# Side-chain choices for a minibinder against Icepovirus Endonuclease VII

Target sequence (Endonuclease VII, possibly a single domain): MQTEAQKRWYEENKEHHREMGRKWAMENPESTSLIKLRHRLKKNYGMTLEEYNRMVESCNNQCQICGHTPDGSKLDTRLCVDHNHETGEVRGLICRRCNLMLGYAIDNPEILTNAIKYLLK

Starting 94-residue minibinder: GLRELVEELVEGFESEPLKELVSAVGEVIQQYIDESENGQLITPGATVEDLVAELPMEIGLVFDDREDELSEEDLIQYRKAVNELLEEFKEEMQ

Predicted starting complex, target first:
């Protein structure tokens, strides 16, 4: 039978692991940003930070759709990795705005083509 | 070394979620050793003490990604294992 003391011990010990890293992260924002990127790249794409950096150099840190270079701010930190949802293949690096644009178009080229036609009227 | 310690610890556990978590933490710590040897550290010029302070941040990400809940006993074993791995890290980095 679990007691309230046993439940509280579990929650306190679960949080202990996060608290040690949280202080360091607040004091070291640049390193934390890179560590989080490395973690996401590995988890989501099986990609190393070195591979990502080579891709960034290859495209001159410019969005492969619009040419935008991220300014490093909170909402414009780095180029996003874009991938084909059906094949899993990484397509390239694009800025946050272009990534959202593709998402709103549901990666559908016909929608994007029609939008181009609309704008050219 | 670190890989041998991870294998020894994991072999002593009964809980599969605990084995997986400690193995993943070991891989993170080994990554730091490898990056130090190759001059590829995220934090350039970091001392061993700096890296010991940095590691809990990434270890926390690994812990948060787990899909299975750990028992109270597993959490106790996990804390001990992480401490042992960090001590081995310090020795390897000498």
């Amino acid at each position: 039978m679990q007691t309230e003391a046993q439940k509280r011990w579990y929650e306190e010990n679960k949080e202990h692991h996060r608290e040690m890293g949280r202080k360091w992260a607040m004091e070291n924002p640049e390193s934390t940003s890179l560590i989080k990127l490395r973690h996401r790249l590995k988890k989501n794409y099986g990609m190393t930070l070195e591979e990502y950096n080579r891709m960034v150099e290859s495209c001159n840190n410019q969005c492969q759709i619009c040419g935008h270079t991220p300014d490093g701010s909170k909402l414009d930190t780095r180029l996003c990795v874009d991938h084909n949802h059906e094949t899993g293949e990484v397509r390239g690096l694009i800025c946050r705005r272009c990534n959202l644009m593709l998402g709103y178009a549901i990666d559908n080229p016909e929608i994007l083509t029609n939008a181009i036609k609309y704008l050219l009227k | 070394g670190l890989r041998e310690l991870v294998e020894e610890l994991v072999e002593g556990f009964e809980s599969e979620p605990l084995k997986e978590l400690v193995s993943a933490v070991g891989e993170v710590i080994q990554q730091y050793i490898d990056e130090s040897e190759n001059g590829q550290l995220i934090t350039p010029g970091a001392t061993v003490e700096d890296l010991v302070a940095e590691l809990p941040m990434e270890i926390g990400l690994v812990f948060d990604d787990r899909e299975d809940e750990l028992s109270e006993e597993d959490l106790i074993q996990y804390r001990k294992a992480v401490n042992e791995l960090l001590e081995e890290f310090k020795e390897e980095m000498q």

The target site is mostly helical, mixing nonpolar residues (Met20, Trp24, Ile35) with basic ones (Arg18, Arg38, Lys42, Lys43). The binder meets it with helices 2, 3 and 4 and a loop.

All structures and binding outcomes here are computed, not measured. Each step changes one binder residue in the incumbent, the best design so far, and is compared with it.

## 1. Binder position 65

What does isoleucine in place of Asp65, on helix 3, do?

The variant is expected to be a much weaker binder. Aspartate hydrogen-bonds to target His39 and forms a salt bridge with Lys43. Isoleucine can do neither, which may explain why no reliable binding arrangement emerges.

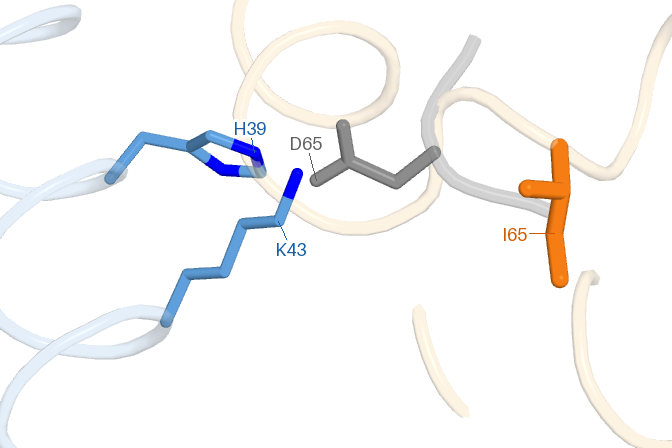
Isoleucine (orange) in place of Asp65 (gray), overlaid on the earlier pose, with target His39 and Lys43 in blue. Each close-up shows one of several predicted models, with close polar atoms joined by dashes; the discussion ignores those that don't recur across predictions.

## 2. Binder position 43

How does leucine in place of Thr43, a loop residue, fare?

Weaker binding is predicted, with the binder's placement uncertain. Threonine hydrogen-bonds to target Ser31, so leucine's lack of a hydroxyl is the likely cost.

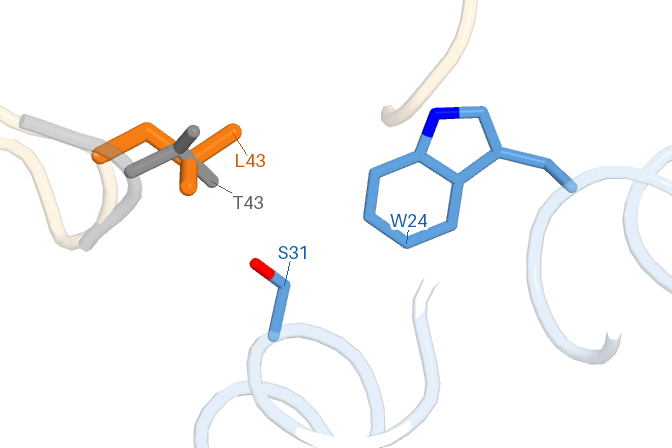
Leucine in place of Thr43, near target Trp24 and Ser31.

## 3. Binder position 70

What about phenylalanine in place of Leu70, in another loop?

This is expected to be a weaker binder. Leucine only grazes target Tyr10 and the variant cannot be placed reliably, so the contacts leave the result unexplained.

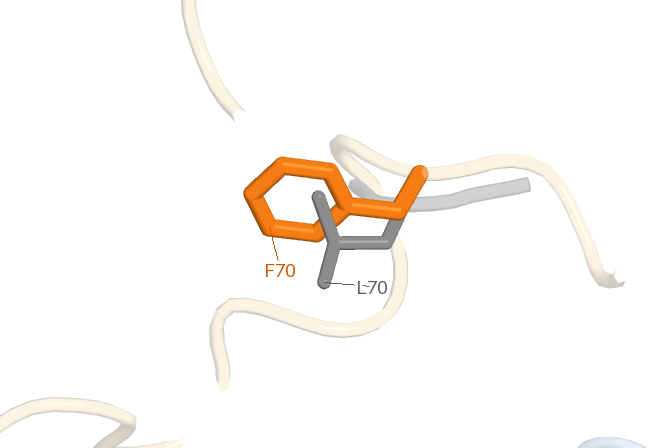
Phenylalanine in place of Leu70, overlaid on the earlier pose.

## 4. Binder position 63

What follows from arginine in place of Phe63, on helix 3?

Predicted binding weakens, and the complex becomes uncertain. Phenylalanine makes only marginal contact with target Arg18. A positive charge there might repel that arginine, or the binder's own packing might need the ring.

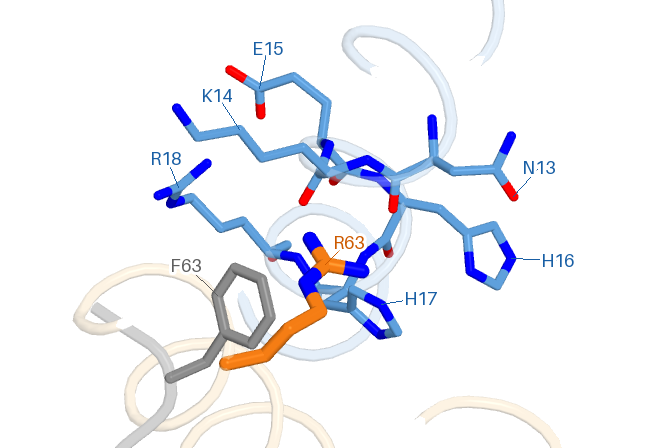
Arginine in place of Phe63, overlaid on the earlier pose beside target Asn13 through Arg18.

## 5. Binder position 42

How does the loop take tyrosine in place of Ile42?

A weaker binder is expected, without a dependable docking position. Isoleucine nestles against target Ser31, Leu34, Ile35, Arg38 and Leu49. This largely nonpolar patch probably has trouble accommodating a larger, hydroxyl-tipped ring.

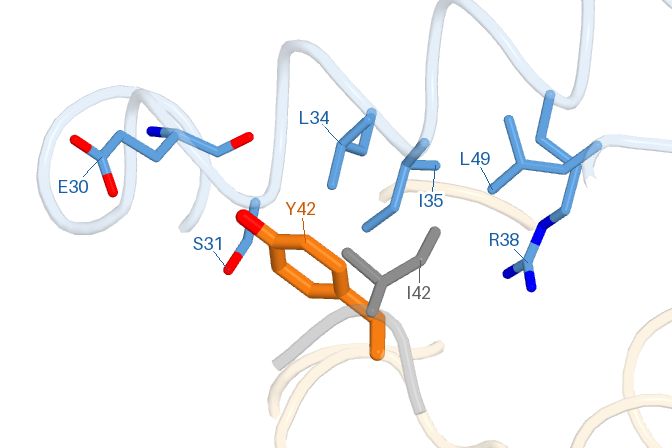
Tyrosine in place of Ile42, with target Ser31, Leu34, Ile35, Arg38 and Leu49.

## 6. Binder position 61

What happens with glutamate in place of Leu61, on helix 3?

The design is expected to bind far more weakly, and has no well-defined fit. Leucine rests against target Lys36 and His39. Although a nearby lysine might seem to invite an acid, its long hydrocarbon stem may be better served by nonpolar packing.

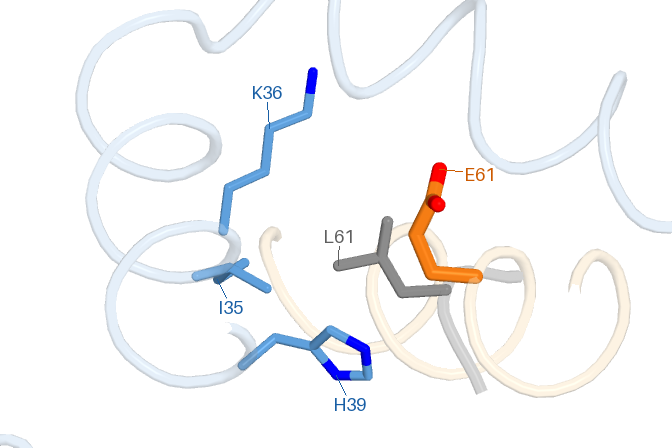
Glutamate in place of Leu61, overlaid on the earlier pose with target Ile35, Lys36 and His39.

## 7. Binder position 64

How does tryptophan in place of Asp64, on the same helix, compare?

It is expected to be a much weaker binder, with no trustworthy model of the complex. Aspartate forms a salt bridge with target Arg18, and a bulky neutral ring apparently cannot replace that attraction.

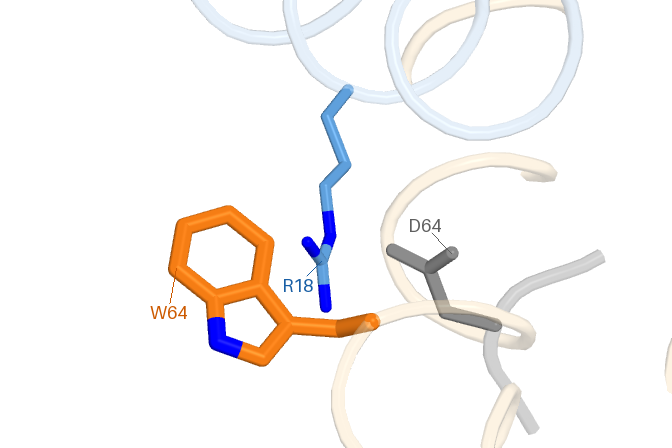
Tryptophan in place of Asp64, beside target Arg18.

## 8. Binder position 31

On helix 2, what does tryptophan in place of Gln31 bring?

The prediction is weaker binding and an unsettled orientation. Glutamine lies against target Arg38, where a broad, rigid indole may fit less easily than a flexible chain.

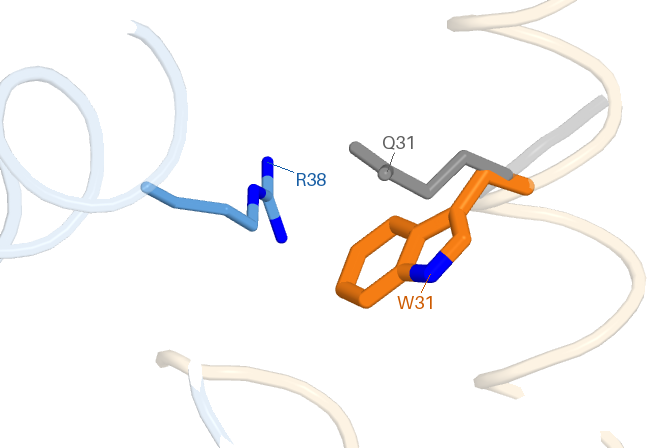
Tryptophan in place of Gln31, beside target Arg38.

## 9. Binder position 58

What is the effect of tryptophan in place of Glu58, on helix 3?

A much weaker binder is expected, so the starting design remains the incumbent. Glutamate touches target Ile35 and forms a salt bridge with Arg38. The variant's contacts are uncertain, but losing that charge pair is a plausible cause.

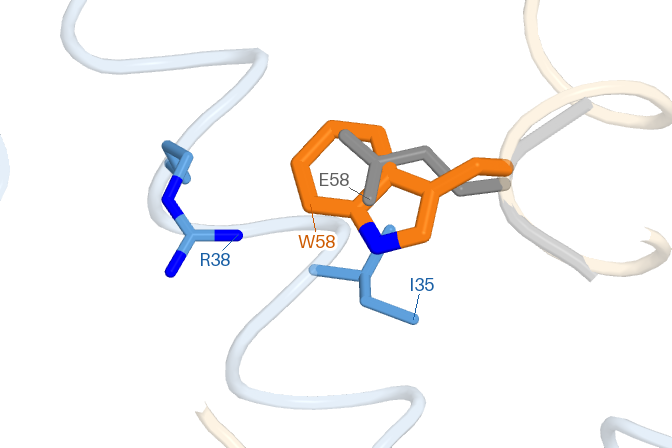
Tryptophan in place of Glu58, with target Ile35 and Arg38.

## 10. Binder position 56

How does helix 3 respond to tyrosine in place of Pro56?

The variant is expected to be a stronger binder and becomes the incumbent. Both residues contact target Met20. Proline lacks the backbone hydrogen used in helical bonding, so its removal may let the helix settle better.

Elsewhere, binder Ala53 now meets target Trp24, and target Arg18 gains a salt bridge with binder Glu67 while escaping the like charge of binder Arg66. Binder Tyr32 loses its hydrogen bond to target Arg38, and binder Asp65 its packing against target His39.

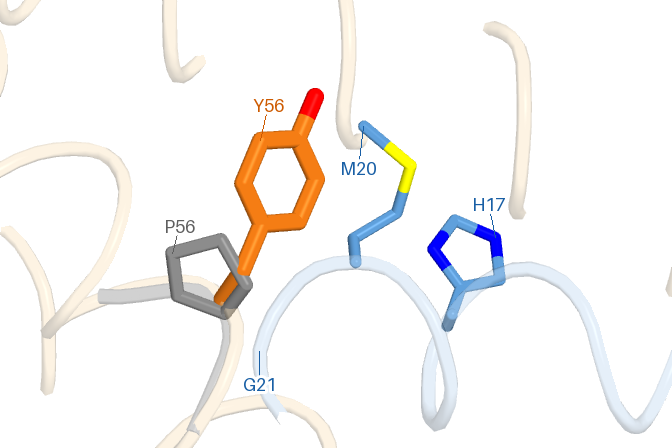
Tyrosine in place of Pro56, with target His17, Met20 and Gly21.

## 11. Binder position 58

What does leucine in place of Glu58 do?

Predicted binding is far weaker, with no convincing placement. Leucine could in principle cover target Ile35, but cannot keep the salt bridge to Arg38. Two differently sized neutral replacements now point to charge as the important feature.

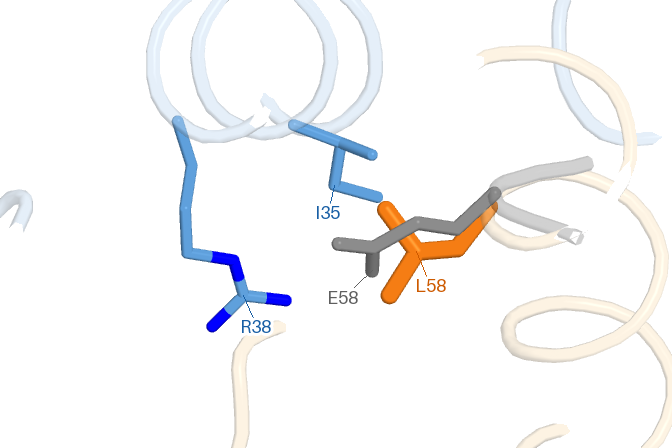
Leucine in place of Glu58, overlaid on the earlier pose with target Ile35 and Arg38.

## 12. Binder position 79

On helix 4, how does methionine in place of Arg79 fare?

This design is expected to be a much stronger binder and is carried forward. Arginine hydrogen-bonds to target Asn13 and lies against Asn13, His16 and His17. Methionine gives up that bond and His16, but adds target Trp9, Tyr10 and Lys14. A flexible nonpolar chain probably suits these rings, and removes a positive charge from a basic neighborhood.

Binder Glu72 also gains a salt bridge with target Lys7, binder Ile76 shifts from target Trp9 to Tyr10, and binder Lys80 takes up contact with Trp9.

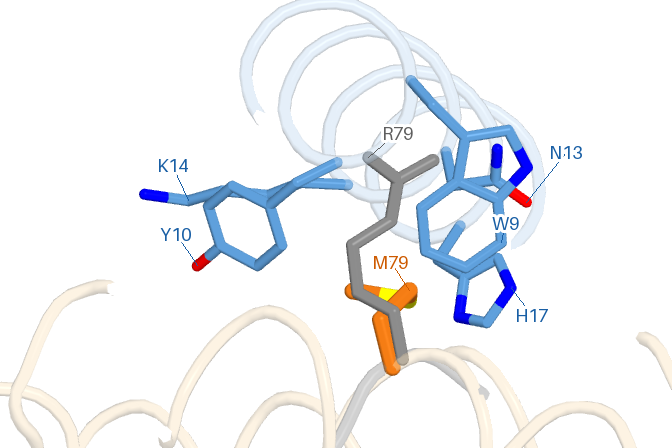
Methionine in place of Arg79, with the old binder overlaid on the new pose, beside target Trp9, Tyr10, Asn13, Lys14 and His17.

## 13. Binder position 54

What comes of aspartate in place of Glu54, on helix 3?

It is expected to be a weaker binder. Both acids touch target Trp24 and Ile35, and Trp24 gains a hydrogen bond with the new aspartate and contact with binder Asp50. However, binder Met57 loses its packing against target Gly21 and Trp24, which may outweigh those additions.

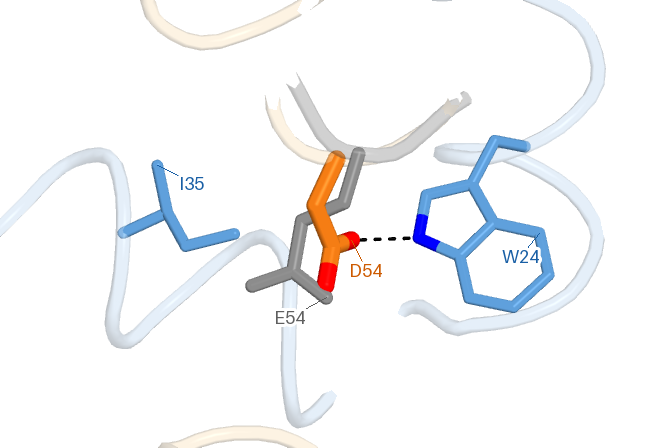
Aspartate in place of Glu54, with target Trp24 and Ile35.

## 14. Binder position 40

How does lysine in place of Gln40, in a loop, compare?

Predicted binding is about the same, and the incumbent stays. Glutamine just brushes target Glu50. Lysine offers the opposite charge to that acid but makes no persistent contact with the target.

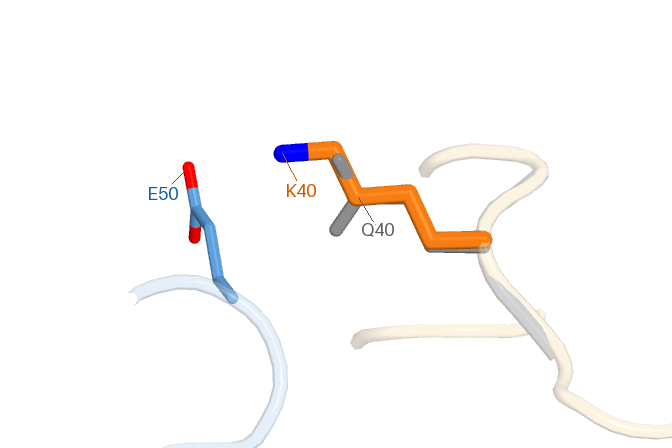
Lysine in place of Gln40, near target Glu50.

## 15. Binder position 31

What happens with arginine in place of Gln31?

A comparable binder is expected, so glutamine remains. Arginine preserves the packing against target Arg38 while bringing like charges together. Alongside step 8, this suggests that shape matters more than charge here.

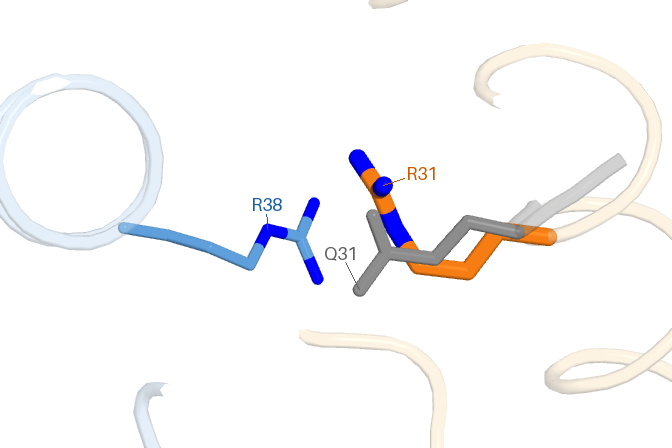
Arginine in place of Gln31, beside target Arg38.

## 16. Binder position 53

What does phenylalanine in place of Ala53 do on helix 3?

Expected binding is essentially unchanged, and alanine is kept. The ring retains contact with target Trp24 and reaches Met20, while binder Thr43 and Asp50 also meet Trp24. Extra contacts alone do not guarantee a better prediction.

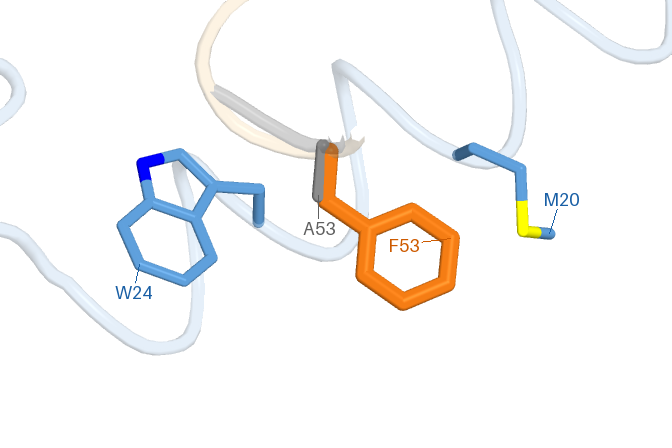
Phenylalanine in place of Ala53, with target Met20 and Trp24.

## 17. Binder position 57

One turn along, what about phenylalanine in place of Met57?

A stronger binder is expected, and it becomes the incumbent. Methionine sits among target Gly21, Trp24, Thr32 and Ile35. Phenylalanine keeps these neighbors and adds Ala25 and Lys36, probably filling the space beside the small glycine and alanine more completely.

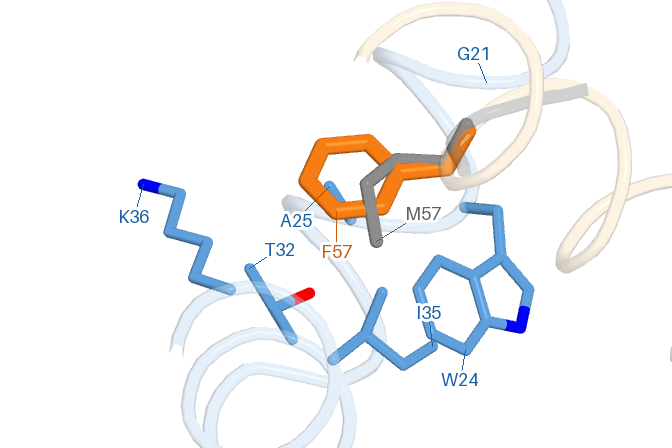
Phenylalanine in place of Met57, with target Gly21, Trp24, Ala25, Thr32, Ile35 and Lys36.

## 18. Binder position 56

How does glutamine in place of Tyr56 fare?

The two are expected to bind similarly, so tyrosine stays. Both lie against target His17 and Met20, and glutamine adds a hydrogen bond to His17. The gain in step 10 therefore probably owes more to removing proline than to adding a ring.

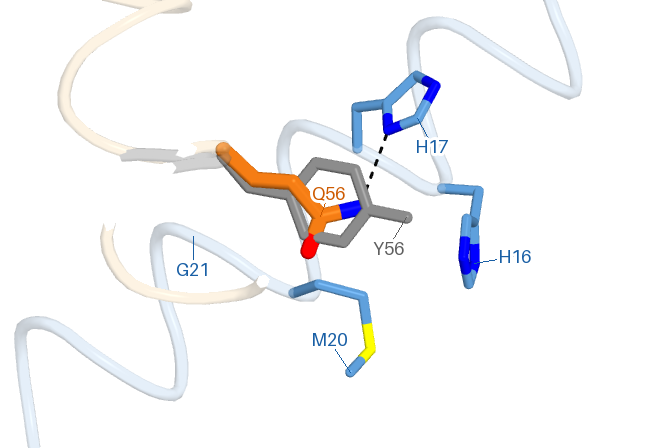
Glutamine in place of Tyr56, with target His16, His17, Met20 and Gly21.

## 19. Binder position 50

What follows from glutamate in place of Asp50, on helix 3?

Predicted binding holds level, and the change is not kept. Either acid only skims target Trp24, so the extra length seems to matter little.

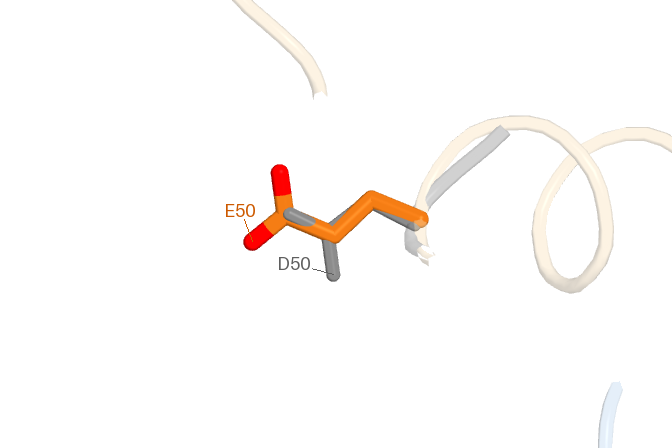
Glutamate in place of binder Asp50.

## What the target wants

The best design overall carries Tyr56, Phe57 and Met79, and is expected to be a much stronger binder than the start.

Its sequence: GLRELVEELVEGFESEPLKELVSAVGEVIQQYIDESENGQLITPGATVEDLVAELYFEIGLVFDDREDELSEEDLIQYMKAVNELLEEFKEEMQ

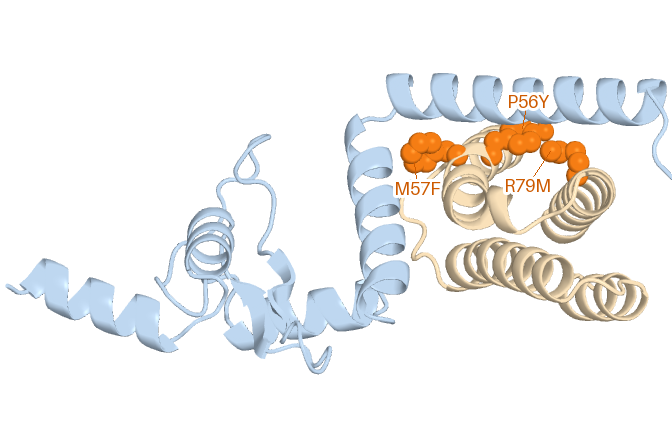
The final complex, with the target pale blue, the binder pale orange and side chains that differ from the start as orange spheres.

The predictions favor acids at binder positions 58, 64 and 65, paired with target Arg38, Arg18 and Lys43 respectively. They also favor fitted nonpolar side chains: phenylalanine at 57 beside target Trp24, methionine at 79 against target Trp9 and Tyr10, leucine at 61 and isoleucine at 42. Threonine suits position 43, where it hydrogen-bonds to target Ser31, and position 56 accepts tyrosine or glutamine.

They disfavor proline at 56, nonpolar replacements for those three acids, glutamate at 61, arginine at 63 or 79, a shorter acid at 54, and the bulky rings tried at 31, 42 and 70. The changes tried at 40, 50 and 53 make little predicted difference.